Engineer: The target is an SCP2 domain-containing protein from Gamasina, possibly just one domain of it: MAPHVETETSMHEIKTTTIHEIPERPATPPPRERALEILKLCTVSDIFRTVGYYINPEMVAKVNGVVTFNIEGEPAPWFVDLKNGTGCFGQGVCPYPVDLQLFMTSEVFLQLFKGEINPKLAYIFGYFSLSGSIFCAIRLESLMWAVREYYGLV

The starting design is a 64-residue minibinder: MSKPERDLRRAAIKIPELEAFLAELEAEAERLGHRDPVLLKHIRELKQLIKDVKRLVAEYARAQ

Predicted starting complex, target first:
């Protein structure tokens, strides 16, 4: 199982938890009926744990970026490092220079992940905002596609 | 104001930013000698979306 590291520091006591998971081999996608049932209870945290299965050197090469997800309703931002070493992810203050920051509600995040709203339309209509590299945003689709495949959504 | 009207207004405000993004993507495609088909796909999609938003904004403005 991947090691789990918690770190607490600073004058203002911001709690940071960095999770460096060594993912088990990705499982065969569940049958569609079962995937839909799992998704009814899926949380933001569940999605990021699945993201962890796809953090590997191949995905690092495809995305080549560090992304933060600032999601309302979550206790802290999530970060995904697909640039440094073999990659990592976690929740809290990102320990690396950030290429792309995303800002959205948890509801919008889940809608985007589930394919219920087109990402370009969601951005154009202001349902989420971004700051940073548009190239990183484009390449991030590779990760989202893999996660959706895991759940049988594609 | 209806949800479609709000969406269209938000989209109209974003057009200059989207055109700037498109310019960045087009410059990168040129640098790569147009050898990245995923990038080219996103460029085509963004161009079409910008065109469609501009058309709908103009149509909505005339109807007012």
């Amino acid at each position: 199982m991947a090691p789990h590291v918690e770190t607490e520091t600073s004058m203002h006591e911001i709690k940071t938890t960095t999770i460096h998971e060594i993912p088990e081999r990705p499982a065969t996608p569940p049958p569609r009926e079962r995937a839909l049932e799992i998704l009814k209870l899926c949380t933001v945290s569940d999605i990021f744990r699945t993201v962890g299965y796809y953090i590997n050197p191949e995905m690092v090469a495809k995305v080549n970026g560090v992304v933060t997800f600032n999601i309302e309703g979550e206790p802290a931002p999530w970060f995904v490092d697909l640039k440094n070493g073999t990659g990592c992810f976690g929740q809290g203050v990102c320990p690396y220079p950030v290429d792309l920051q995303l800002f959205m509600t948890s509801e919008v995040f889940l809608q985007l992940f589930k394919g219920e709203i087109n990402p370009k339309l969601a951005y154009i209509f202001g349902y989420f905002s971004l700051s940073g590299s548009i190239f990183c945003a484009i390449r991030l689709e590779s990760l989202m596609w893999a996660v959706r495949e895991y759940y049988g959504l594609v | 104001m209806s949800k479609p009207e709000r969406d269209l207004r938000r989209a109209a405000i974003k057009i200059p930013e989207l055109e700037a993004f498109l310019a960045e993507l087009e410059a990168e495609a040129e640098r790569l000698g147009h050898r990245d088909p995923v990038l080219l796909k996103h460029i085509r999609e963004l161009k079409q979306l910008i065109k469609d938003v501009k058309r709908l904004v103009a149509e909505y403005a005339r109807a007012q």

Where do they meet?

Analyst: Mainly along the target's Lys120 to Tyr127 and Ile134 to Glu141. The binder's first helix lies across Tyr123, Ile124, Phe125, Ile134 and Phe135, while its second reaches Lys120, Ile124, Ile138 and Glu141. Residues numbered 120 or higher are the target's; the rest are the binder's. All structures and binding effects here are model predictions, not experimental findings.

Engineer: Which way does affinity move with Asp7Ala and Ala11Gly together?

Analyst: Sharply downward, as predicted, with no reliable pose. Asp7 hydrogen-bonds to Tyr127, which alanine's side chain cannot do. Ala11 rests against Ile124 and Phe125, and glycine may loosen the helix there. Either could be responsible.

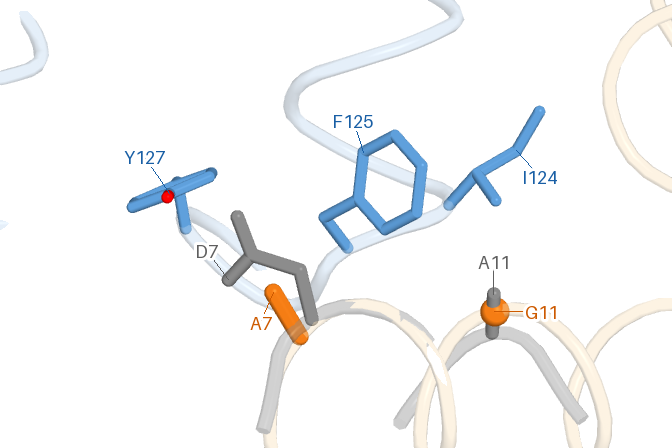
Asp7Ala and Ala11Gly near Ile124, Phe125 and Tyr127, with old side chains gray, new ones orange and target residues blue. Here and below, any dashes link polar atoms that lie close in one sampled model; only those that persist from model to model count as bonds in the text.

Engineer: Would Arg10Asn strengthen the grip?

Analyst: No, the modelled grip weakens. Asparagine still touches Phe125 and adds a hydrogen bond to its backbone, so contacts alone don't explain the loss.

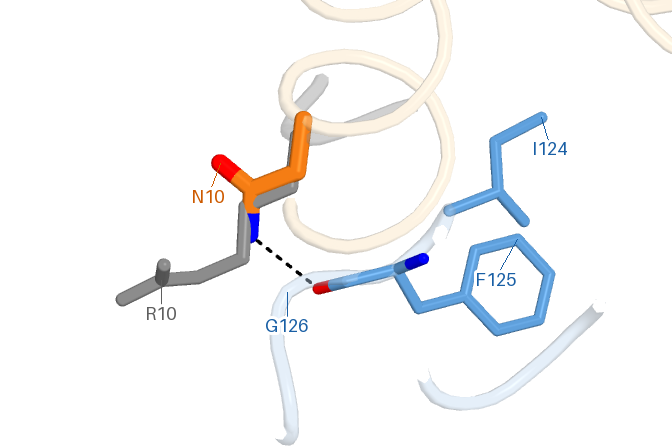
Arg10Asn near Ile124, Phe125 and Gly126.

Engineer: Does Asp7Asn help or hurt?

Analyst: It helps predicted binding, giving the best design so far. Asparagine keeps the Phe125 contact and Tyr127 hydrogen bond, though it no longer packs against Tyr127. Lys3 loses its bond to Tyr127, while Arg10 gains one to Phe125's backbone. A neutral amide may be easier to bury beside these rings than a charge.

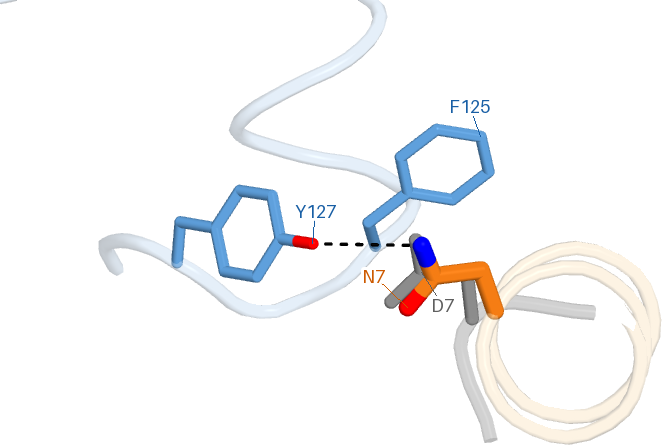
Asp7Asn beside Phe125 and Tyr127.

Engineer: Building on that, where does Lys41Gln take affinity?

Analyst: Far downward in the prediction. In this design, Lys41 on the second helix forms a salt bridge with Glu141. Neutral glutamine makes no lasting target contact, and Ala11 also loses hold of Ile124, suggesting a wider shift.

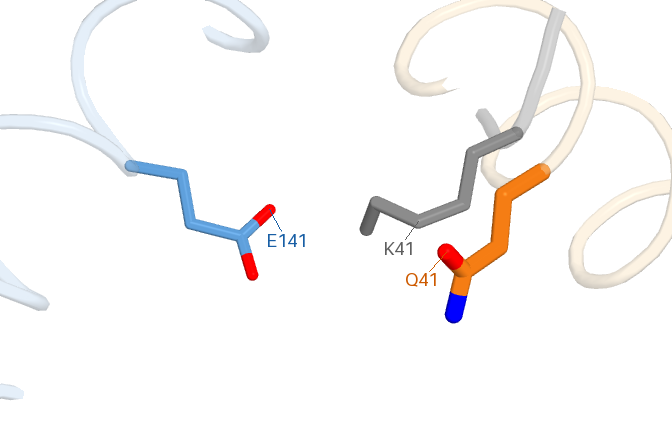
Lys41Gln with Glu141.

Engineer: Would Ala11Leu with Leu25His tighten binding?

Analyst: No, predicted binding is much weaker, without a dependable pose. Leucine may crowd Ala11's spot against Ile124 and Phe125, while histidine brings polarity to Leu25's greasy contact with Ile134 and Phe135. Their effects can't be separated.

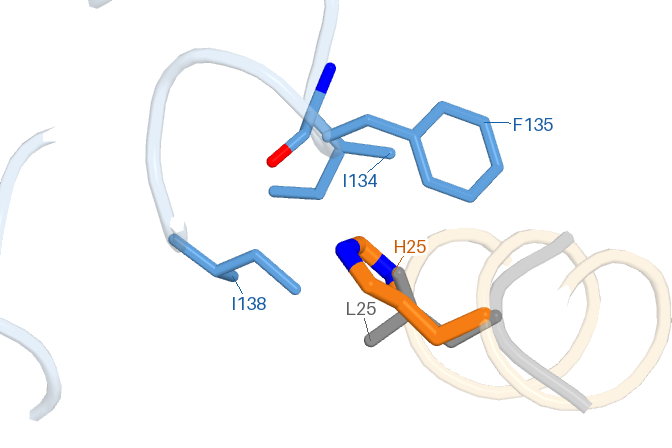
Leu25His laid onto the earlier design's pose, near Ile134, Phe135 and Ile138.

Engineer: Is Arg10Met a help or a hindrance?

Analyst: A predicted hindrance. Methionine touches Phe125 and Gly126 but cannot make arginine's hydrogen bond to Phe125's backbone, which Arg6 picks up. Since asparagine also fares worse, arginine's combination of length and charge may matter.

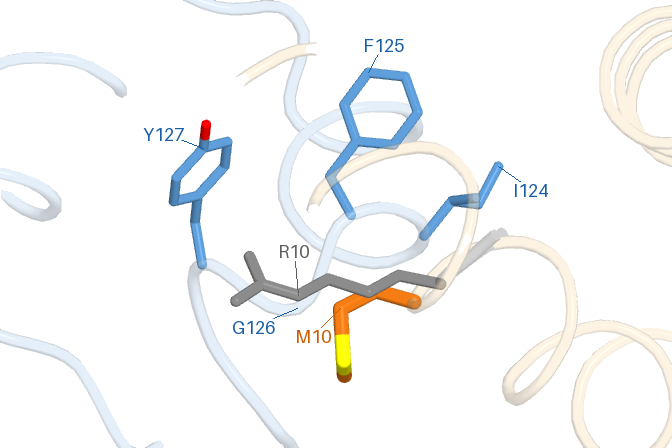
Arg10Met near Ile124, Phe125, Gly126 and Tyr127.

Engineer: Which direction does affinity take with Glu19Asp?

Analyst: Upward, as computed, making this the best design so far. Neither acid steadily touches the target. Leu49 gains contact with Leu121, while Arg10, Ala11 and His42 each lose a hydrogen bond, so the reason for the gain is unclear.

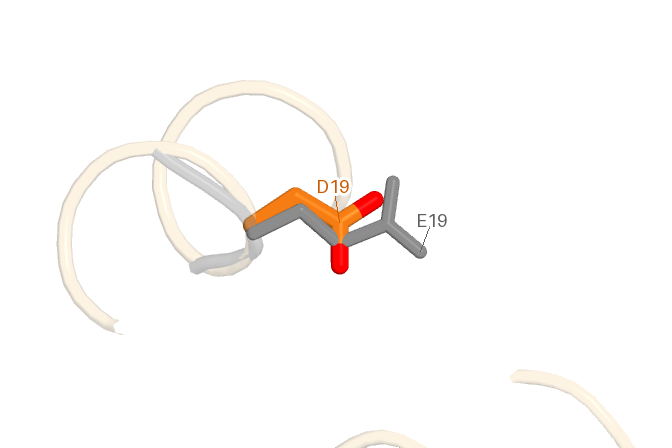
Glu19Asp, with no target residue close enough to draw.

Engineer: Would Ala11Arg strengthen that design's hold?

Analyst: No, the predicted hold is far weaker, and no convincing pose emerges. Ala11 sits against Phe125, probably with too little room for a long, charged side chain.

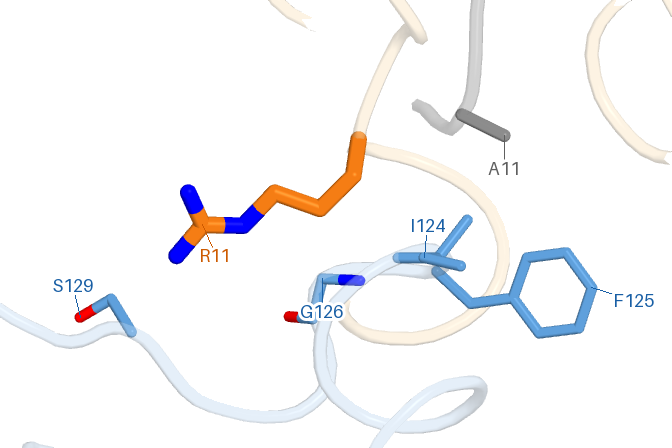
Ala11Arg laid onto the earlier design's pose, near Ile124, Phe125, Gly126 and Ser129.

Engineer: Do Asp36Tyr and Leu49Gly together help or hurt?

Analyst: They hurt badly in the model, leaving the pose uncertain. Asp36 lies in a loop without steady target contact, whereas Leu49 nestles against Lys120, Leu121 and Ile124. Losing that hydrophobic side chain is the likelier cause, though it isn't isolated.

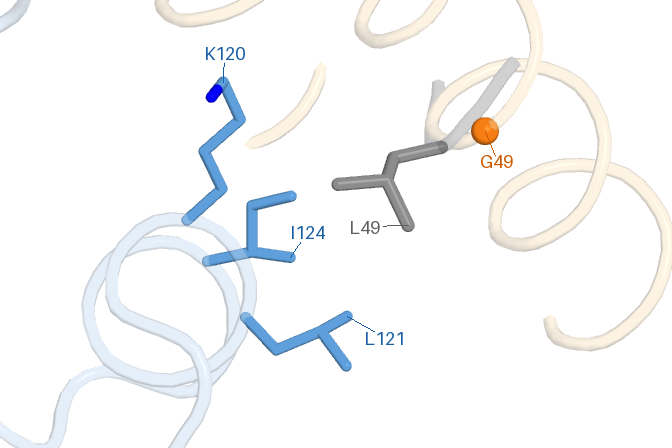
Leu49Gly laid onto the earlier design's pose, near Lys120, Leu121 and Ile124.

Engineer: How does affinity move with Asn7Arg?

Analyst: The prediction is downward. Arginine keeps the Tyr127 hydrogen bond, packs against both rings and adds a bond to Phe125's backbone. However, Arg10 loses its packing against Phe125, so the neighboring arginines may compete.

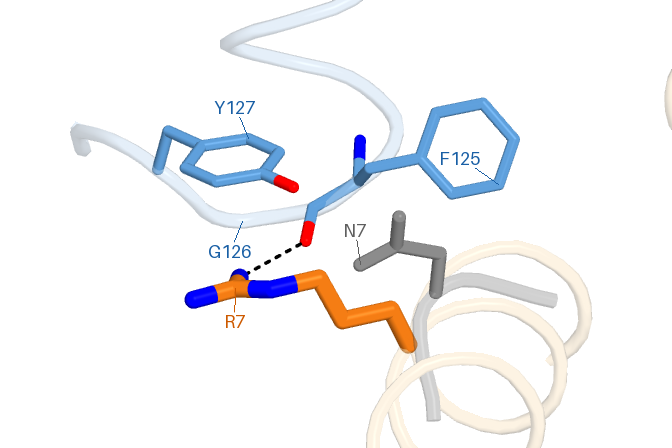
Asn7Arg beside Phe125, Gly126 and Tyr127.

Engineer: Would Ala11Arg with Leu49Ala improve the grip?

Analyst: No, the expected grip is much weaker, with no trustworthy pose. Alanine shortens the side chain that reaches Lys120, Leu121 and Ile124, but Ala11Arg alone already disrupts the pose, so this says little about position 49.

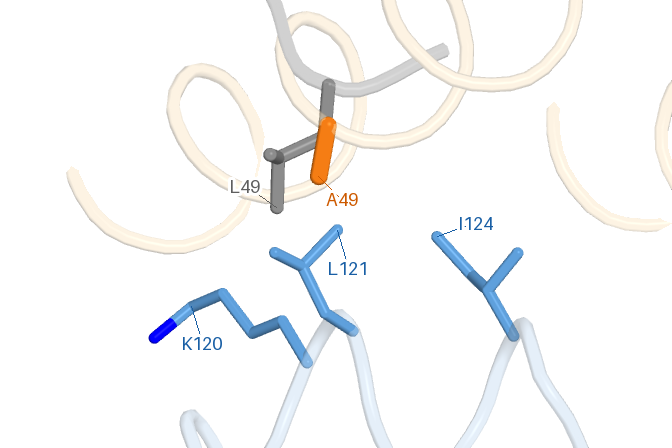
Leu49Ala near Lys120, Leu121 and Ile124.

Engineer: Does Leu18Arg help or hurt?

Analyst: It hurts predicted binding greatly. Arginine retains leucine's contacts with Tyr123 and Ile124 and hydrogen-bonds to Tyr123's backbone. But Lys14 stops packing against both, and Glu17 loses its bond to Tyr123. A bulky charge on this hydrophobic patch seems to displace its neighbors.

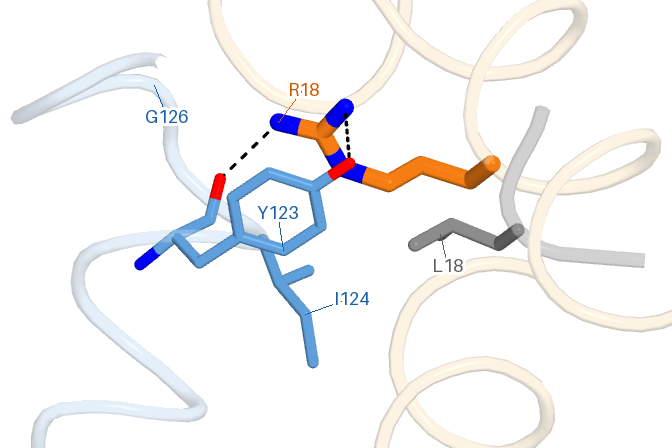
Leu18Arg near Tyr123, Ile124 and Gly126.

Engineer: Where does affinity go with Phe21His and Glu24Ser?

Analyst: Downward, in the model. Histidine keeps the Ile134 contact but trades phenylalanine's packing against Tyr123 for a hydrogen bond. Serine leaves Ile134 and only grazes Phe135, and Leu25 also loses Ile134. Thinner coverage of this nonpolar surface may be the cost, with neither substitution singled out.

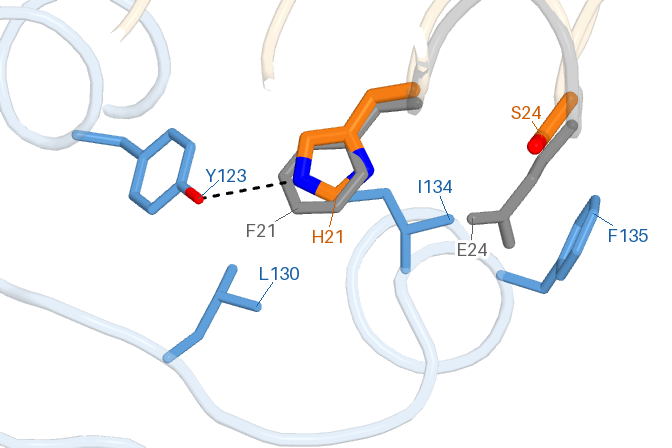
Phe21His and Glu24Ser near Tyr123, Leu130, Ile134 and Phe135.

Engineer: Would Lys41Gln with Ala58Gly strengthen binding?

Analyst: Yes, predicted binding strengthens, and both carry forward in the best design so far. Neither second-helix position steadily touches the target before or after, so contacts don't explain the gain. Lys41 already lacks its Glu141 salt bridge here, which may be why replacing it is tolerated this time.

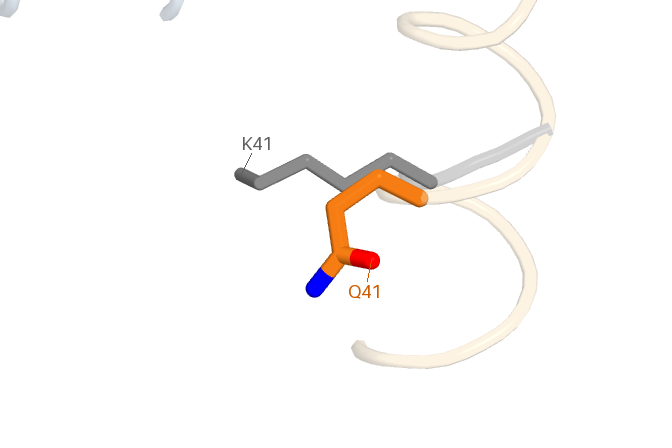
Lys41Gln, with no target residue close enough to draw.

Engineer: Do Asn7Asp and Phe21Arg help or hurt?

Analyst: Neither; predicted binding stays about level, so they aren't kept. Aspartate retains the Tyr127 hydrogen bond and restores packing against that ring. Arginine, like phenylalanine, lies against Tyr123 and Ile134, and adds hydrogen bonds to the backbones of Leu130 and Gly132. The two effects could offset each other.

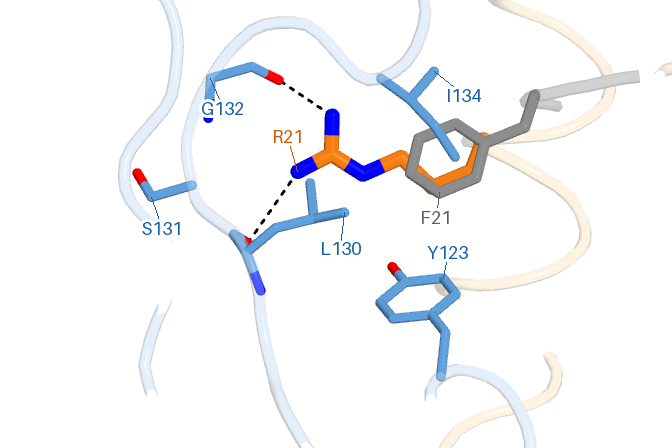
Phe21Arg near Tyr123, Leu130, Ser131, Gly132 and Ile134.

Engineer: Which way does Asn7Gly move affinity?

Analyst: Downward, by prediction. Glycine loses the Tyr127 hydrogen bond and scarcely reaches Phe125, and its flexibility may also unsettle the helix.

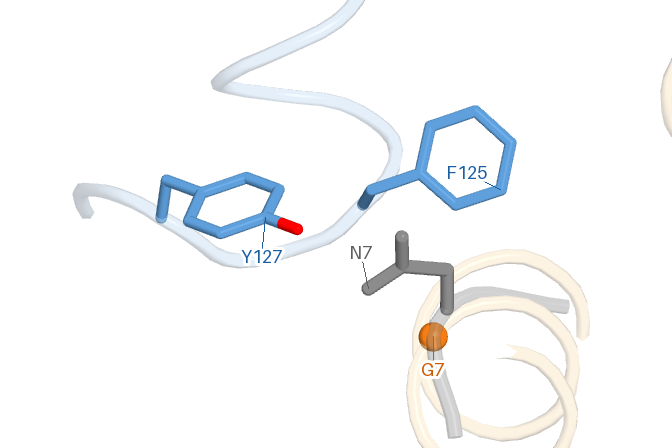
Asn7Gly beside Phe125 and Tyr127.

Engineer: Which design is best overall?

Analyst: The one carrying Asp7Asn, Glu19Asp, Lys41Gln and Ala58Gly, with a confidently modelled interface and far better predicted binding than the start: MSKPERNLRRAAIKIPELDAFLAELEAEAERLGHRDPVLLQHIRELKQLIKDVKRLVGEYARAQ

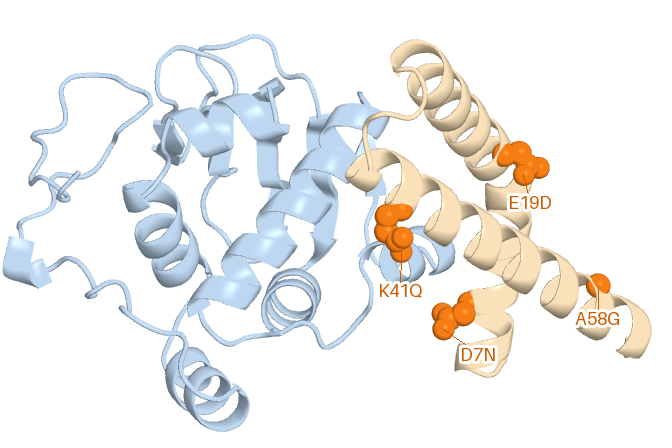
The final complex, with the target pale blue, the binder pale orange and side chains that differ from the start as orange spheres.

Engineer: What does this target want from a binder?

Analyst: The predictions favor hydrophobic packing with polar edges. Near Phe125 and Tyr127, they favor a compact hydrogen-bonding side chain at 7, preferably asparagine, arginine at 10 and small alanine at 11. Leu18 covers Tyr123 and Ile124, flanked by Lys14 and Glu17. Position 21 appears to need enough reach to span Tyr123 and Ile134, as phenylalanine and arginine do. Leu25 against Ile134, Phe135 and Ile138, and Leu49 against Lys120, Leu121 and Ile124, probably need to stay hydrophobic, though neither is changed alone. His42 and Glu45 supply polar contacts to Lys120, but go untested.

The predictions argue against glycine or arginine at 7, bulk at 11, arginine at 18, and removing Lys41 while it pairs with Glu141. They also caution against trusting an added hydrogen bond, since several designs gain one and still fare worse.